A lone tryptophan marks this site on the Toprim domain of the uncharacterized MG010 homolog from Mycoplasma pneumoniae. It sits on a helix among charged residues, beside a patch of leucines and phenylalanines.

Target sequence: NTIYLVEGDFDWLAFRKGGILNCLPLCGLTLSDKQMKFFQQSKIEKVVLCLDNDFAGKVAAANLERILKNAGFQVKVVQLKGK

Starting minibinder, 94 residues: SREERDRELREARREFEDKVRRTARRLRAAGTAGEVAEISAFTAGWLLLSFFGDFITLEQAKAFADRVRRKAKSPRDRPEVVIEEARRLFAELQ

The binder's first helix lies along target D9, W12 and L13, while its second and third helices cover the patch around target F38. Each step makes one substitution in the running best, initially the starting design. All structures are predicted, and the binding outcomes are computed from their interfaces rather than measured.

## Step 1: T43N

Predicted affinity decreases with T43N. The threonine, on binder helix 2, rests against target W12 and L24, whereas the asparagine variant cannot be placed reliably. Asparagine may give up nonpolar contact without offering anything in return.

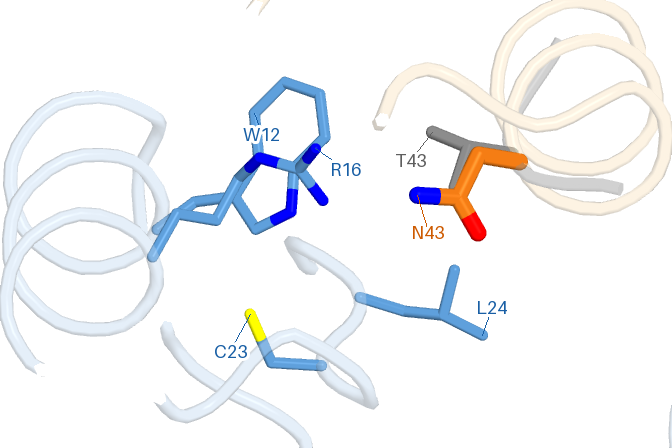
T43N with target W12, R16, C23 and L24, showing the old side chain in gray, the new one in orange and target residues in blue. Throughout, dashed lines are the polar contacts of just the one model drawn; a bond that most other predictions lack is treated as absent in the text.

## Step 2: L47K

The L47K variant is expected to be a far weaker binder. The helix 2 leucine only grazes target P25 and C27, yet lysine leaves the binding geometry uncertain. A charge may be poorly tolerated beside these nonpolar residues.

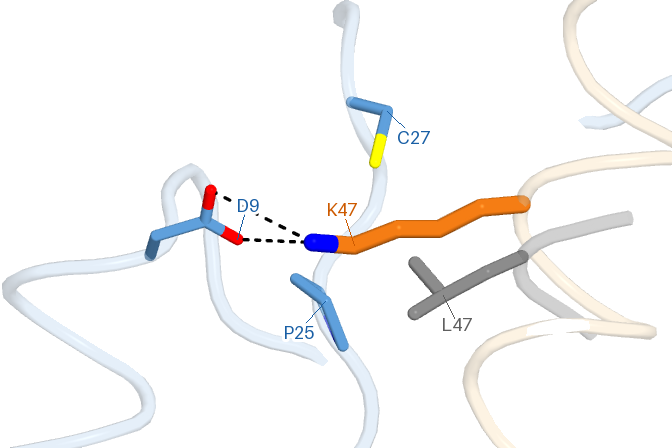
L47K with target D9, P25 and C27.

## Step 3: I56E

I56E greatly reduces predicted binding. This loop isoleucine hydrogen-bonds to target K34 through its backbone, and the variant has no dependable placement. Glutamate has the same backbone, so the isoleucine side chain may matter for shaping the loop.

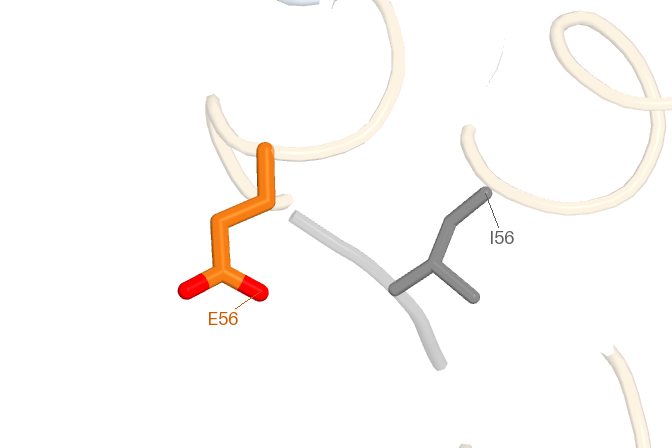
I56E laid onto the earlier design's pose, with no target residue close enough to draw.

## Step 4: L49E

With L49E, predicted affinity falls. From helix 2, the leucine lies against target K34, Q35 and F38; with glutamate, no trustworthy complex emerges. Losing a hydrophobic partner for F38 probably outweighs any attraction to K34.

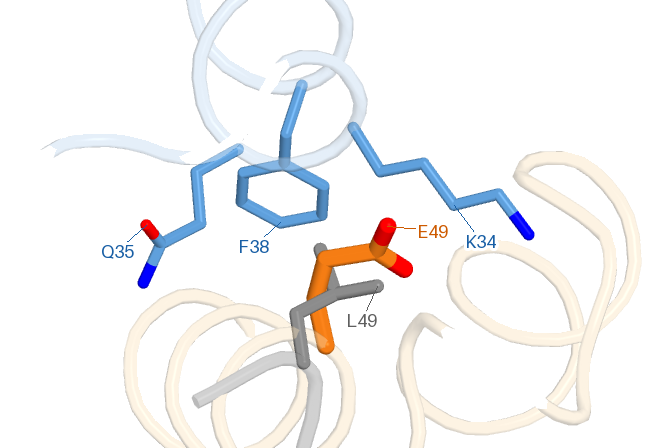
L49E beside target K34, Q35 and F38.

## Step 5: S50N

S50N leaves predicted binding about the same. Asparagine keeps this helix 2 position in contact with target C27 but loses the hydrogen bond to target Q35, suggesting that the bond is dispensable. The running best retains serine.

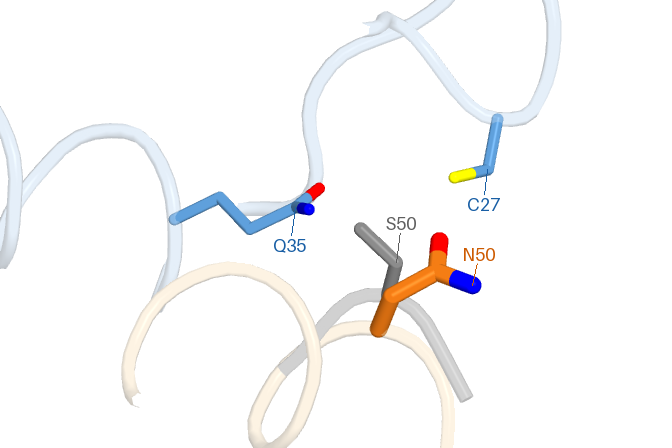
S50N with target C27 and Q35.

## Step 6: L27R

Predicted affinity increases with L27R, which joins the running best. The helix 1 leucine touches target L13, while arginine finds no lasting partner. Binder K19 and L47 gain contact with target P25, but target R16 loses its hydrogen bond to the binder's E35 backbone and its packing against binder V36. These mixed changes do not explain the gain.

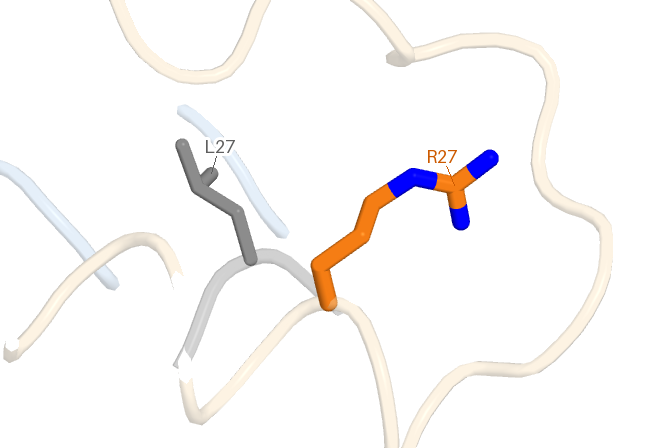
L27R with the old binder laid onto the new pose and no target residue near enough to draw.

## Step 7: F42L

F42L is expected to give a weaker binder. The phenylalanine on helix 2 reaches target L24, F38, F39, S42 and I44, of which leucine keeps only F38. Although hydrophobic, leucine seems too small to span this patch.

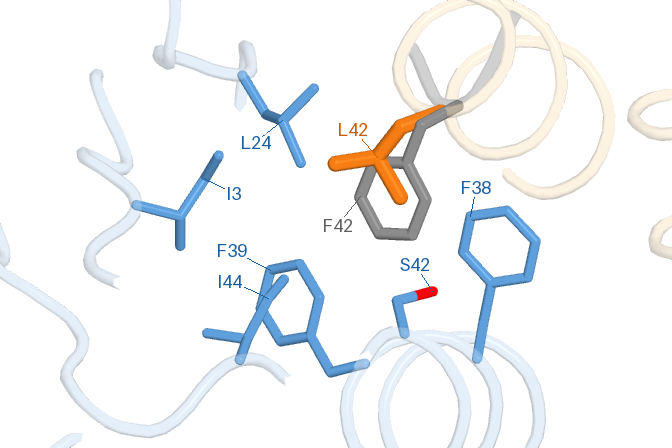
F42L among target I3, L24, F38, F39, S42 and I44.

## Step 8: S50D

Predicted binding drops sharply with S50D. Serine touches target C27 and hydrogen-bonds to Q35, but the aspartate variant has no well-defined position on the target. Since the similarly sized asparagine is tolerated, the negative charge is the likely cause.

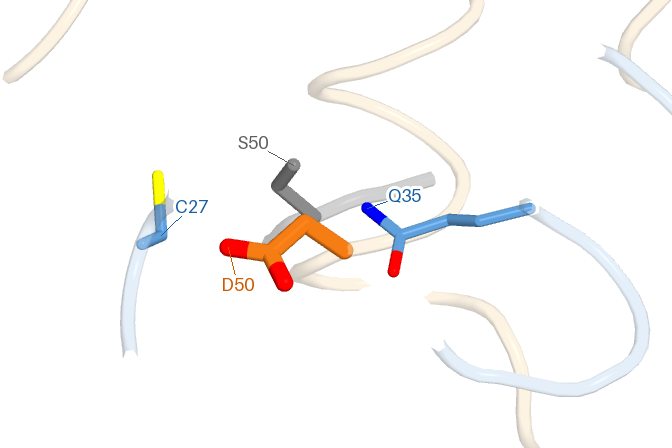
S50D beside target C27 and Q35.

## Step 9: G45S

G45S brings a large decrease in predicted affinity. The helix 2 glycine lightly brushes target F38; with serine, the binder shifts and this position skims target P25 instead. Binder K19 loses its packing against target D9 and P25, and binder R22 loses its salt bridge to D9. The original arrangement may leave no room for a side chain.

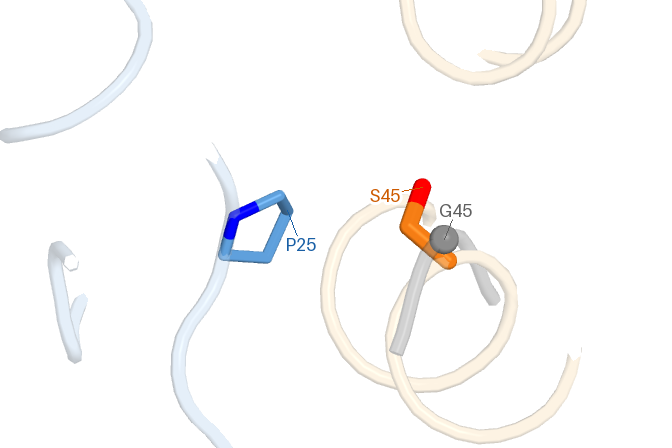
G45S near target P25, with the old binder laid onto the new pose.

## Step 10: F42S

A much weaker binder is predicted for F42S. The ring that spans target L24, F38, F39, S42 and I44 is gone, and the docking becomes uncertain. Small, polar serine fares worse than leucine, consistent with a need for hydrophobic bulk.

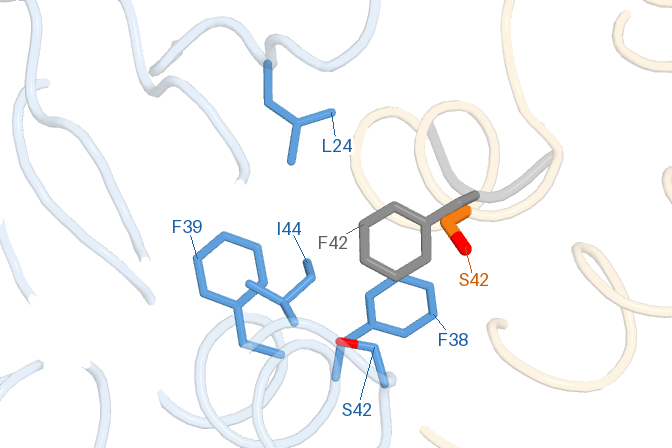
F42S among target L24, F38, F39, S42 and I44.

## Step 11: T43E

T43E improves predicted binding and is carried forward alongside L27R. Glutamate preserves threonine's contacts with target W12 and L24, adding a hydrogen bond to W12 and a salt bridge to target R16. Its reach and charge plausibly supply what asparagine cannot. Elsewhere, binder R26 pairs with target D9 and binder R27 settles against R16, while binder K19 and L47 draw back from target P25.

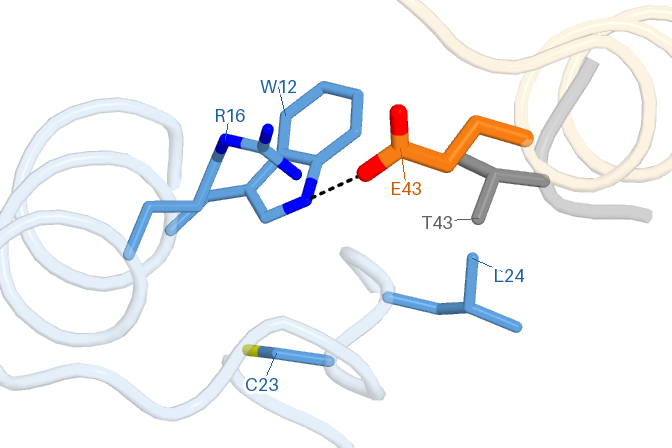
T43E with target W12, R16, C23 and L24.

## Step 12: L47I

Predicted affinity decreases steeply with L47I. Leucine lightly touches target W12, P25 and C27, and isoleucine only C27. Binder W46 gains a backbone hydrogen bond to target Q35, but helix 1 loses K19's packing and R22's salt bridge at target D9, plus T23's contact with target W12. Taken with the lysine result, this suggests that leucine's particular shape helps seat the helices.

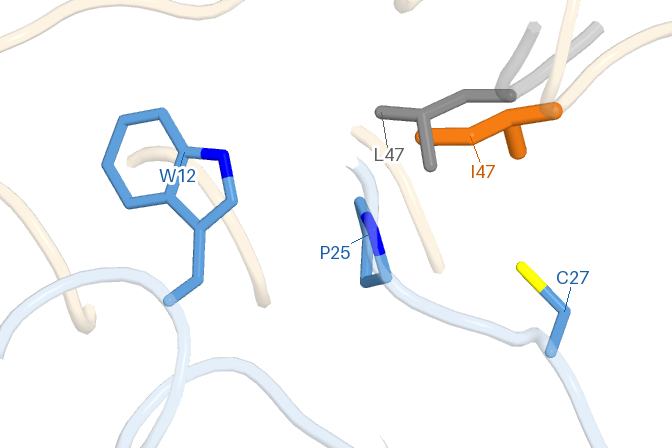
L47I near target W12, P25 and C27.

## Step 13: T32L

The T32L variant is expected to be a stronger binder and becomes the running best. The loop threonine has no consistent partner, whereas leucine lies against target K17, which binder A30 now touches too. Lysine's long hydrocarbon stem probably offers leucine a nonpolar surface.

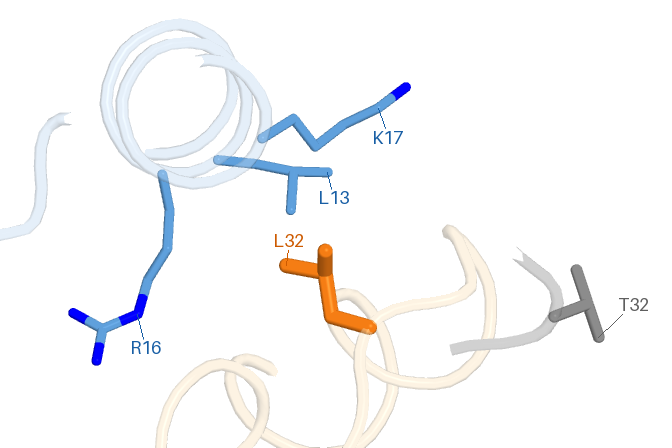
T32L with target L13, R16 and K17, the old binder laid onto the new pose.

## Step 14: K62E

Predicted binding is essentially unchanged by K62E, which is not kept. Both side chains reach from helix 3 to target F38 and Q41, although binder L58 loses contact with Q41 in the variant. The sign of the charge appears to matter little here.

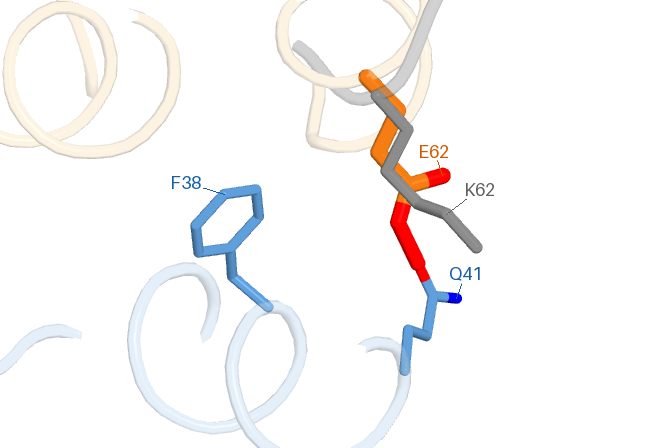
K62E beside target F38 and Q41.

## Step 15: R27L

The reversion R27L reduces predicted binding, so arginine stays. Leucine regains target L13 in place of arginine's contact with target R16, but binder A30 loses L13 and binder L47 loses its packing against target W12. Arginine is again preferred, now despite a nearby like charge, so its benefit may be indirect.

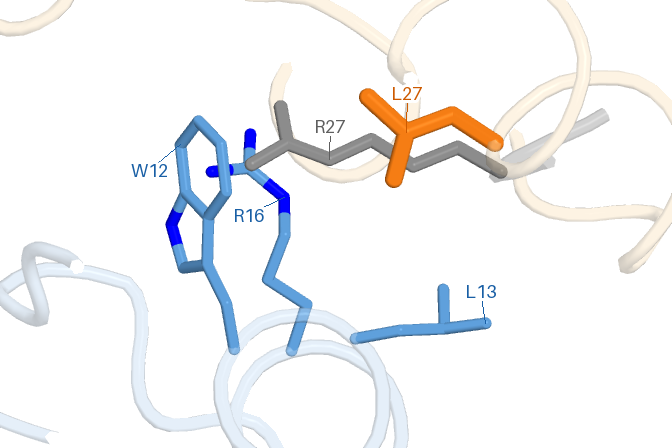
R27L with target W12, L13 and R16.

## Step 16: R22Q

R22Q makes little difference to predicted affinity and is not carried forward. This helix 1 position's salt bridge to target D9 fades to a faint contact, while binder F42 gains target F39. Binder K19 and R26 also pair with D9, which may make R22 redundant.

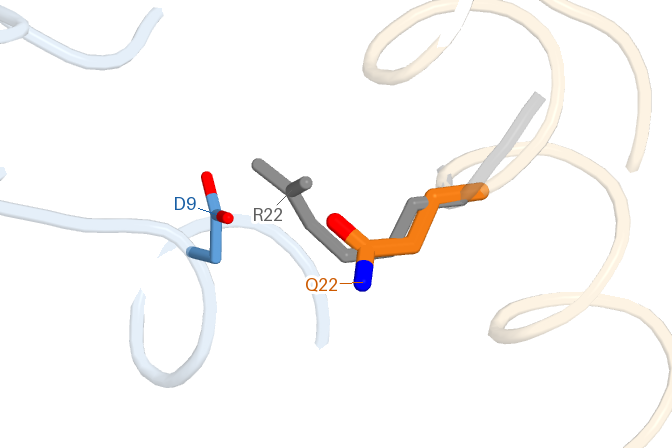
R22Q beside target D9.

## Step 17: A30V

With A30V, predicted binding holds roughly steady, and alanine is retained. Either helix 1 residue touches target L13 and K17. Binder L32 gains contact with target R16, but the extra bulk brings no evident benefit.

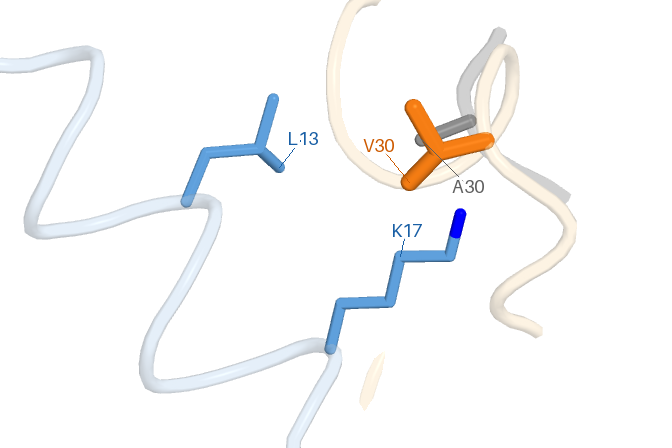
A30V with target L13 and K17.

## Step 18: E43R

Predicted binding is greatly reduced by E43R, so glutamate remains. Arginine keeps contact with target L24 and hydrogen-bonds to the backbone of target C23, but forfeits the interactions with target W12 and R16. Binder R27 and A30 also lose target R16 and K17, respectively. Replacing attraction to R16 with repulsion is a plausible cause.

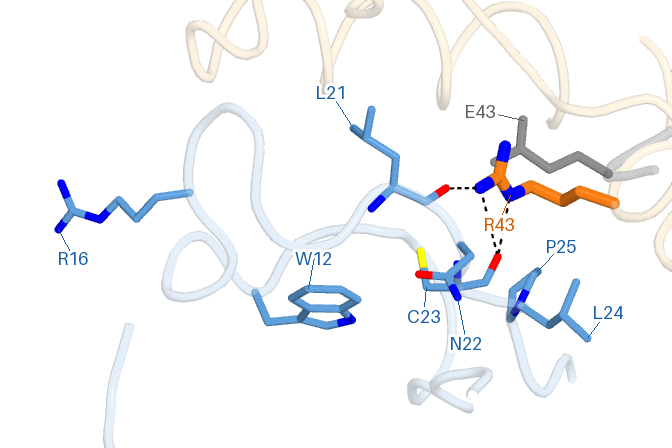
E43R among target W12, R16, L21, N22, C23, L24 and P25.

## What the predictions favor

The best design overall is L27R/T32L/T43E, which is expected to be a far stronger binder than the start.

Its sequence: SREERDRELREARREFEDKVRRTARRRRAAGLAGEVAEISAFEAGWLLLSFFGDFITLEQAKAFADRVRRKAKSPRDRPEVVIEEARRLFAELQ

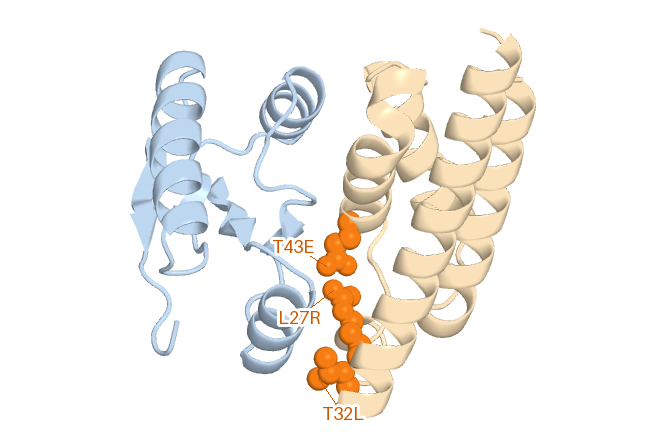
The final complex, with the target pale blue, the binder pale orange and the L27R/T32L/T43E side chains as orange spheres.

The predictions favor a hydrophobic center on binder helix 2: a large aromatic F42 against target L24 and F38, with leucines at binder positions 47 and 49. Binder W46, never varied, sits among target L5, L24, L31, Q35, F38 and F39 and hydrogen-bonds to the target's P25 backbone.

Around that center, the favored binder has glutamate at 43 to engage target W12 and R16, leucine at 32 against target K17, and arginine at 27, although the contacts leave its role unclear. Basic residues on helix 1 face target D9. Binder positions 22, 30 and 62 tolerate the alternatives tried, and position 50 accepts neutral serine or asparagine.

On the binder, the predictions argue against shrinking F42, placing asparagine or arginine at 43, and adding negative charge at 49, 50 or 56. They also favor keeping G45 and L47, where even serine for glycine or isoleucine for leucine costs much predicted affinity despite little direct contact with the target.